Changing a minibinder against a bacterial pleckstrin homology domain

Target, a bacterial pleckstrin homology domain-containing protein from Thermoactinomyces: MMNEGEDAGKMEKNRVENSAKHWEQIQKWLYEGEETIYTYGLLLDMVVLTTRRIVLIDRTLFGREKGILSIPYSRIDSIGLYVKGFWNRAHVLEIRTKGKTYELEFKRGTDCQGVYRWLSCLICE

Starting binder, 90 residues: DSNFRSQGELSDGLVRVLVKMKRALRRRARGPVPVRVTVTLTDRNGRTQRITKDAELSRVVRYFQIDPSDIDDPNAKVSVRVEVLDPDLQ

Modelled complex:
């Protein structure tokens, strides 16, 4: 049906957002009734927005998943989007919680404004 | 929008829609909430296209994708309106 999407398949293979690989990988970590909304590639890992939480997945040098961290949207105090580094080359999403502040550096080409808007909708009451 | 918070955007050729029930509606609802979601796409020239979808919301947050089929502007602006179809819940 949409598998004639040979072009779509190539787009998904090269995408920094919503890649088929990332969508497949996150499924094993979701609980019943939880849905994936968006995935984003970080430099060495990925971040996933679900219907319940933001999920951070970190990989090791061996290419295996090393750790996974979930932050329920109700536990996020604030979010921020920054540009930093020489020549403003890195977009960083800051997620502040009671116990820790997380900084996520996105791959080049990521729609960071989109990340901020989706997350804003998800965390605001 | 007294019952819902919503967000929509056009990306990757699809309209991506997020609907979140506000607290007051969640407290009144006893089961799935029937809704009508109306998506309005506005292209660069101000032309609009409207897409409606009926759904039942069984959870606080619902995400779905709609194929707009006839839109040529990849940067079209998206707005989302959600209305409850159950008169007892309005």
């Amino acid at each position: 049906m949409m598998n004639e999407g040979e072009d779509a398949g190539k787009m998904e293979k090269n995408r920094v957002e919503n890649s088929a690989k990332h969508w497949e990988q996150i499924q094993k970590w979701l609980y019943e009734g939880e849905e994936t909304i968006y995935t984003y590639g970080l430099l060495l890992d990925m971040v996933v927005l679900t219907t319940r939480r933001i999920v951070l997945i970190d990989r090791t040098l061996f290419g295996r998943e090393k750790g996974i961290l979930s932050i329920p949207y109700s536990r996020i105090d604030s979010i921020g989007l920054y540009v930093k580094g020489f020549w403003n080359r890195a977009h960083v999403l800051e997620i502040r919680t009671k116990g820790k502040t997380y900084e996520l550096e996105f791959k080049r080409g990521t729609d960071c404004q989109g990340v901020y808007r989706w997350l804003s909708c998800l965390i605001c009451e | 929008d007294s019952n819902f918070r919503s967000q929509g955007e056009l990306s990757d050729g699809l309209v991506r829609v997020l609907v979140k029930m506000k607290r007051a509606l969640r407290r009144r609802a006893r089961g799935p909430v029937p809704v009508r979601v109306t998506v309005t796409l506005t292209d660069r020239n101000g032309r609009t296209q409207r897409i409606t979808k009926d759904a039942e919301l069984s959870r606080v947050v619902r995400y779905f994708q709609i194929d707009p089929s006839d839109i040529d502007d990849p940067n079209a602006k998206v707005s989302v309106r959600v209305e409850v179809l159950d008169p007892d819940l309005q």

The site included the target's helical residues W23, R117, W118, C121 and L122, strand residues I37 and Y38, and loop residues such as R15, R52, C124 and E125. All structures and outcomes here were predicted, and none was measured. Each variant was built on the best design so far, called the template, and compared with it.

The first variant combined R5E, L18M, K20Q and D67N. Binder R5 and K20 had hydrogen-bonded to the target backbone around C124, L18 had packed against target I37, W118, C121 and L122, and D67 had no stable partner. It scored below the template, and no reliable pose emerged to show which change mattered.

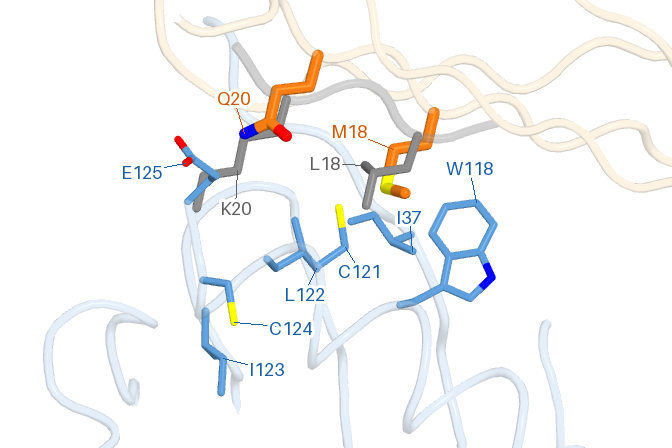
L18M and K20Q near target I37, W118 and C121 to E125, with old side chains gray, new ones orange and target residues blue. Here and below, any dashes link polar atoms that lie close in one sampled model; the text follows the consensus of the predictions, so the two can differ.

Next, L18M was joined by D12E, V17L and R26W. Binder D12 and R26 had formed salt bridges with target R15 and E125, respectively, while V17 grazed target W118. This variant was also inferior by the score, with an uncertain pose.

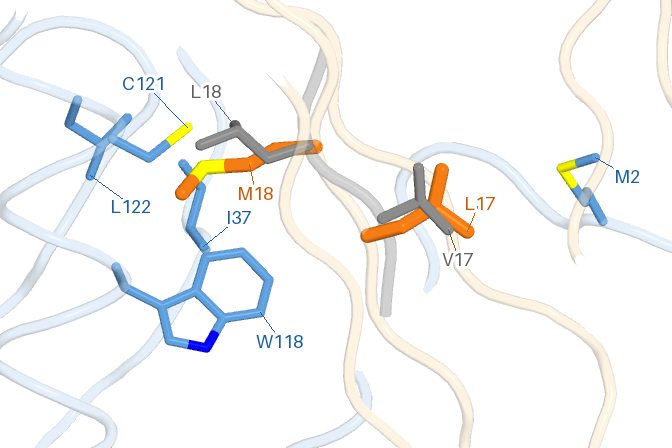
L18M and V17L near target I37, W118, C121 and L122.

D12F and L18A replaced the partner of target R15 and the leucine lying on the hydrophobic patch. The score fell below the template's, again without a dependable pose. Lost charge pairing and lost packing were both plausible causes.

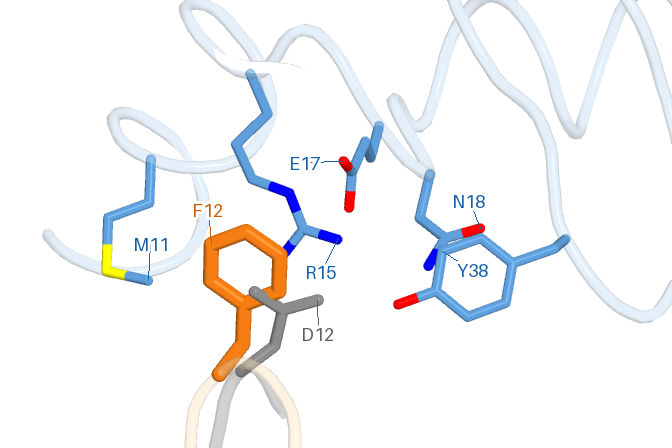
D12F, laid onto the template's pose, near target R15, E17, N18 and Y38.

Another variant carried S6D, R16N, R26W and Y63L. On the target, the old serine had brushed C121, the arginines had met Y38 and W118 (binder R16) and E125 (binder R26), and the tyrosine had rested on I37. It scored below the template and could not be placed with confidence.

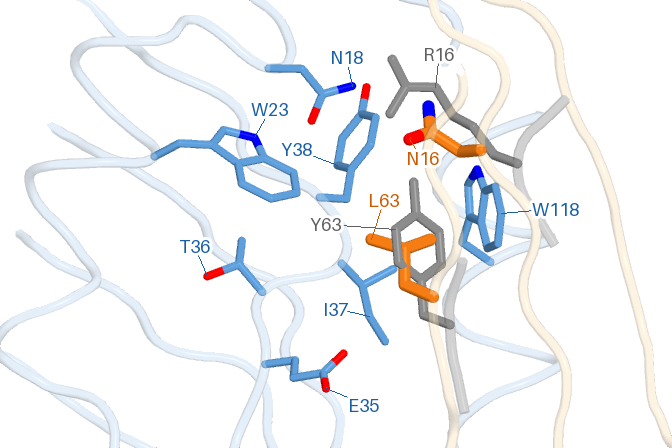
Y63L and R16N near target W23, I37, Y38 and W118.

L18W and V61H put rings in place of the leucine on the patch and a valine touching target T51. The pair was inferior by the score and had no trustworthy pose. Every replacement of binder L18 had now accompanied a decline, suggesting a close fit for leucine, although none was tested alone.

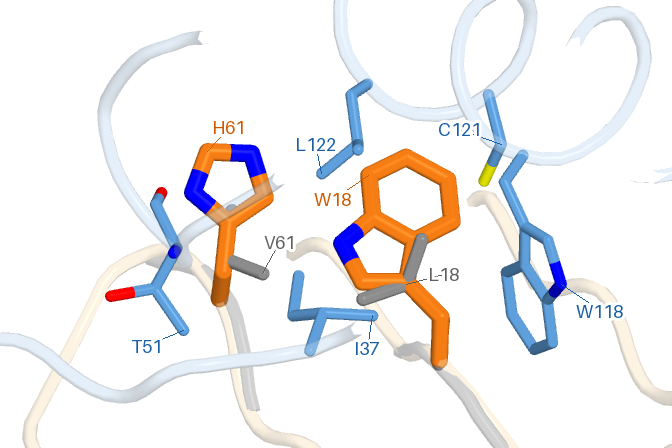
L18W and V61H, laid onto the template's pose, near target I37, T51, W118 and L122.

S6W, E9Q and V60E followed. Binder S6 had grazed target C121 and V60 had no regular partner, while E9 lay on target W118 and paired with R117, close to the like-charged D111. This variant scored above the template and replaced it. Binder Q9 hydrogen-bonded to target Y38, D111 and W118, whereas W6 and E60 added little contact. A neutral amide may have relieved the repulsion.

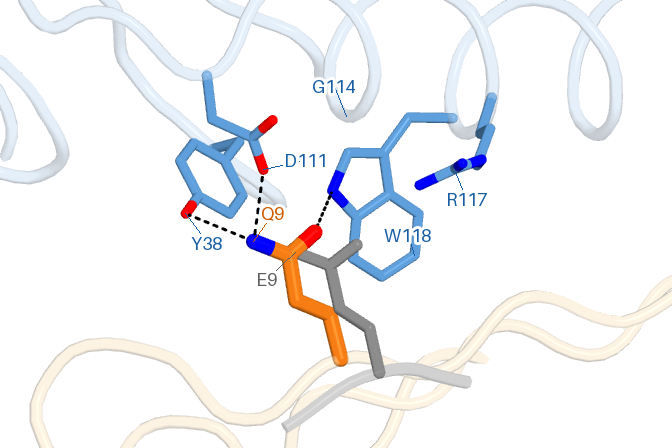
E9Q near target Y38, D111, R117 and W118.

Then came Q7I, S11D, V61P and Y63L. The old residues had contacted, in order, target R117, W118 and C121; Y38; L122; and I37. The result scored far above the template, and all four changes were kept. Binder I7 retained the glutamine's partners, D11 formed a salt bridge with target R15, P61 touched target T51 and L122, and L63 reached target W23, I37 and W118. Better hydrophobic coverage and the new charge pair probably helped. Y63L had also appeared in a lower-scoring variant, so it was no guarantee by itself.

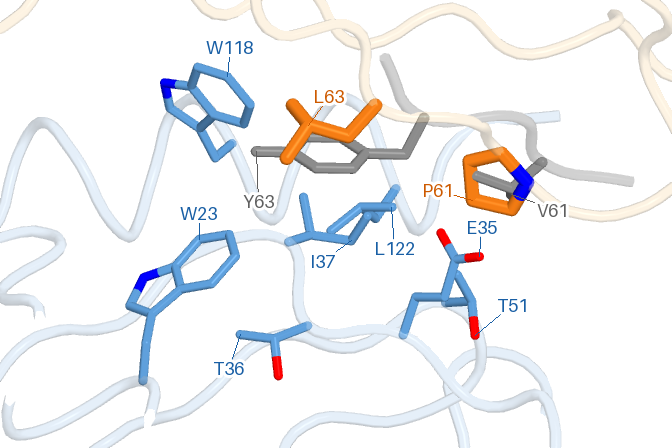
Y63L and V61P near target W23, I37, T51, W118 and L122.

I7S, P61E and L63N made three of those positions polar, where they had covered target W118, L122 and their neighbors. The variant scored far below the template and had no credible pose. Polar groups were likely poor partners for this largely nonpolar surface.

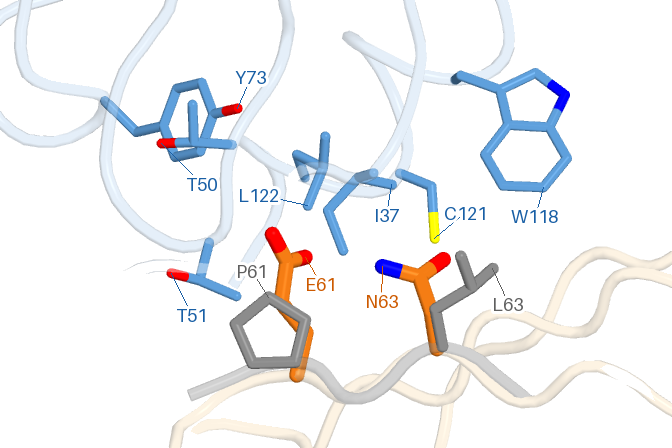
L63N and P61E, laid onto the template's pose, near target I37, T51, W118 and L122.

D11S, K22E and P61A altered the partner of target R15, a lysine skimming target E125, and the proline on target T51 and L122. By the score, this was inferior. Binder S11 had no steady partner, and E22 and A61 made only glancing contact. The missing salt bridge and thinner packing could each have contributed.

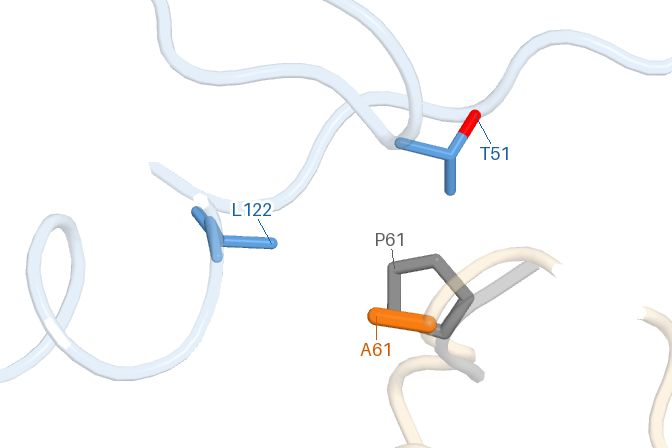
P61A near target T51 and L122.

D11S was also paired with R23A, at a binder arginine that had leaned on target E125. The pair scored below the template. Binder S11 only brushed target Y38, and A23 hardly reached target E125. Two declines involving D11S supported, without isolating, a role for the salt bridge.

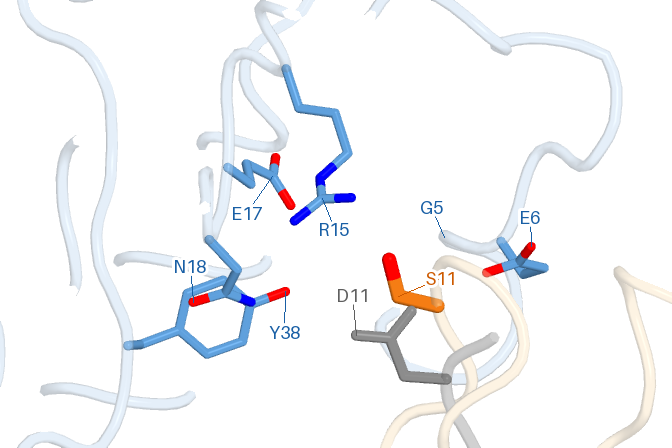
D11S near target R15, E17, N18 and Y38.

K20W, R23Y and Q65Y introduced three aromatics. Binder K20 had hydrogen-bonded to the backbone of target C121, L122 and C124, R23 had touched target E125, and Q65 had grazed target W23. The score dropped far below the template's, and the pose was unresolved. Tryptophan presumably could not reproduce lysine's backbone bonds.

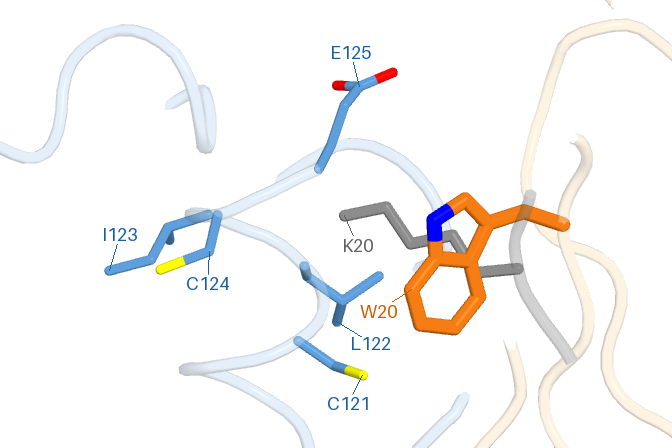
K20W near target C121 to E125.

R16K, R23I and P61H were tried together. Binder R16 had packed on target N18 and W118 and hydrogen-bonded to N18 and the I37 backbone; binder R23 touched target E125, and P61 target T51 and L122. The variant was far inferior by the score. Binder K16 lost target N18, and binder L18 lost target I37 and C121. Although binder I23 kept its contact and H61 bonded to the target T51 backbone, the central packing appeared to have loosened.

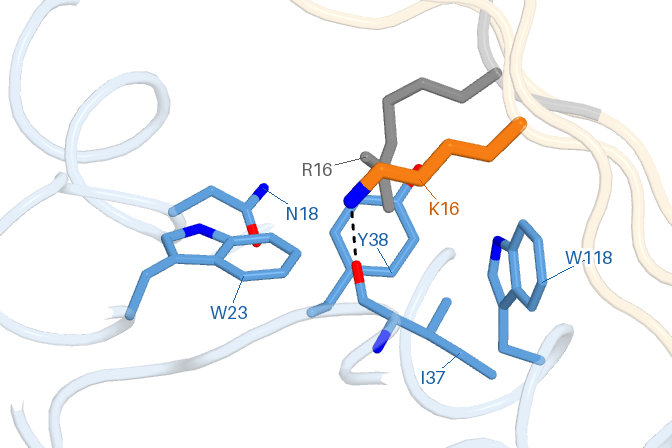
R16K near target N18, W23, I37, Y38 and W118.

K20M and E60D changed the backbone-bonding lysine and a glutamate that by now lay against target T51 and R52, forming a salt bridge with the latter. This scored far below the template. Binder M20 merely packed on target C121, while D60 kept the bridge but lost the packing. Methionine's side chain cannot donate hydrogen bonds, which was a likely cost.

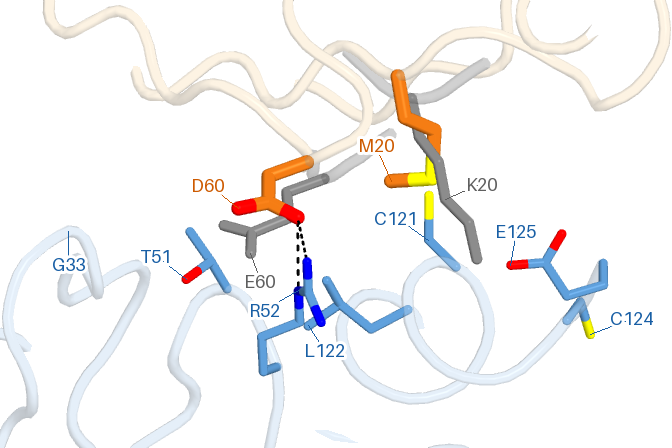
K20M and E60D near target T51, R52, C121, L122 and C124.

D67K and S79T changed two binder residues with no lasting target contact. The variant was superior by the score and became the template. Neither new residue engaged the target steadily, so the contacts did not explain the gain.

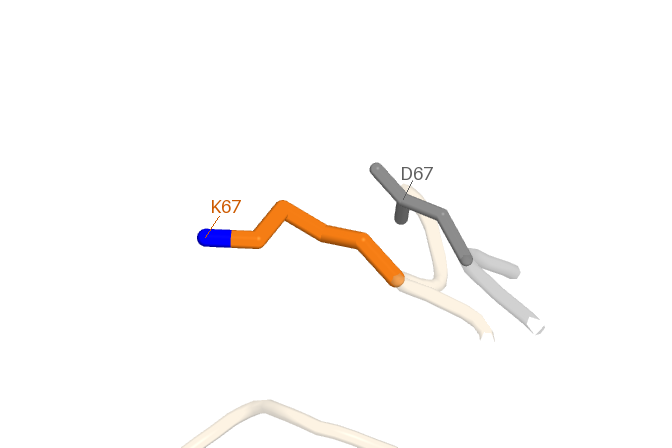
D67K, with no target residue close enough to be drawn.

I7F, R16L and L63K changed three binder residues that all touched target W118, with R16 also bonding to target N18 and I37, and L63 covering target W23 and I37. The variant scored far below the template. Binder F7 kept the same partners, L16 lost the hydrogen bonds, and K63 left target W23 and W118. The latter two changes offered the clearer explanations.

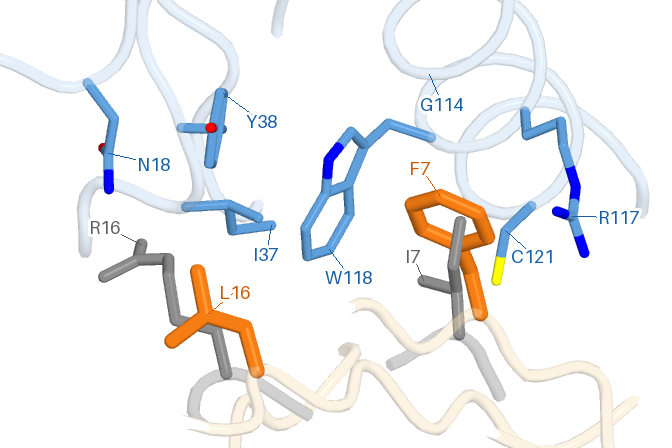
R16L and I7F near target N18, I37, Y38, R117, W118 and C121.

I7R and R23Q replaced the isoleucine on target R117, W118 and C121 and an arginine sharing a backbone hydrogen bond with target E125. By the score, the pair was far inferior. Binder R7 still packed but brought positive charge beside target R117, and Q23 scarcely touched target E125. Repulsion and the lost bond were both possible causes.

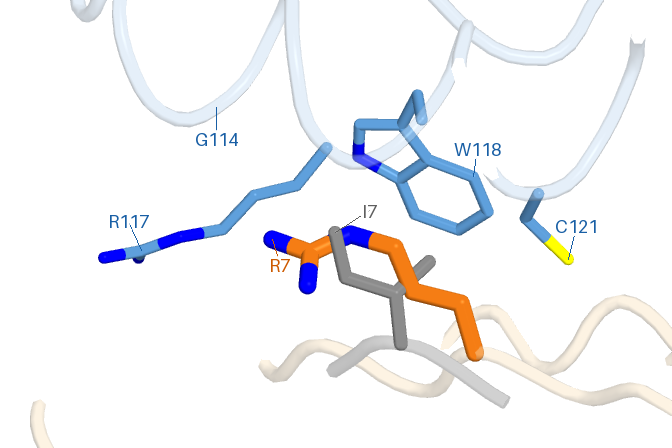
I7R near target G114, R117, W118 and C121.

The best design carried S6W, Q7I, E9Q, S11D, V60E, V61P, Y63L, D67K and S79T. It scored far above the start, with a confidently predicted interface.

Final binder: DSNFRWIGQLDDGLVRVLVKMKRALRRRARGPVPVRVTVTLTDRNGRTQRITKDAELSREPRLFQIKPSDIDDPNAKVTVRVEVLDPDLQ

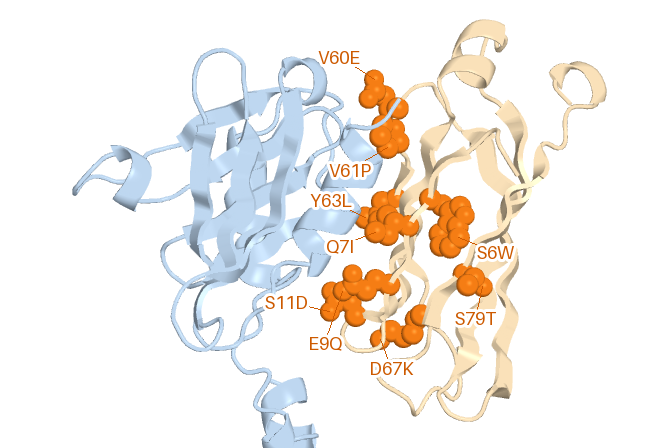
The final complex, with the target pale blue, the binder pale orange and changed side chains as orange spheres.

Because changes always came in groups, each positional preference was an inference. The predictions favored aliphatic side chains over target I37, W118, C121 and L122: isoleucine at binder position 7, leucine at 18 and 63, and proline at 61. Around these they favored polar binder residues: Q9 for hydrogen bonds to target E17 and W118, R16 for target N18 and the I37 backbone, and K20 for the target backbone near C124. Binder D11, E60 and R26 supplied opposite charges for target R15, R52 and E125, and binder R23 also met E125. The predictions disfavored resizing binder L18, putting charged or small polar groups at binder positions 7 and 63, and replacing binder R16 or K20, even with side chains of similar length or charge.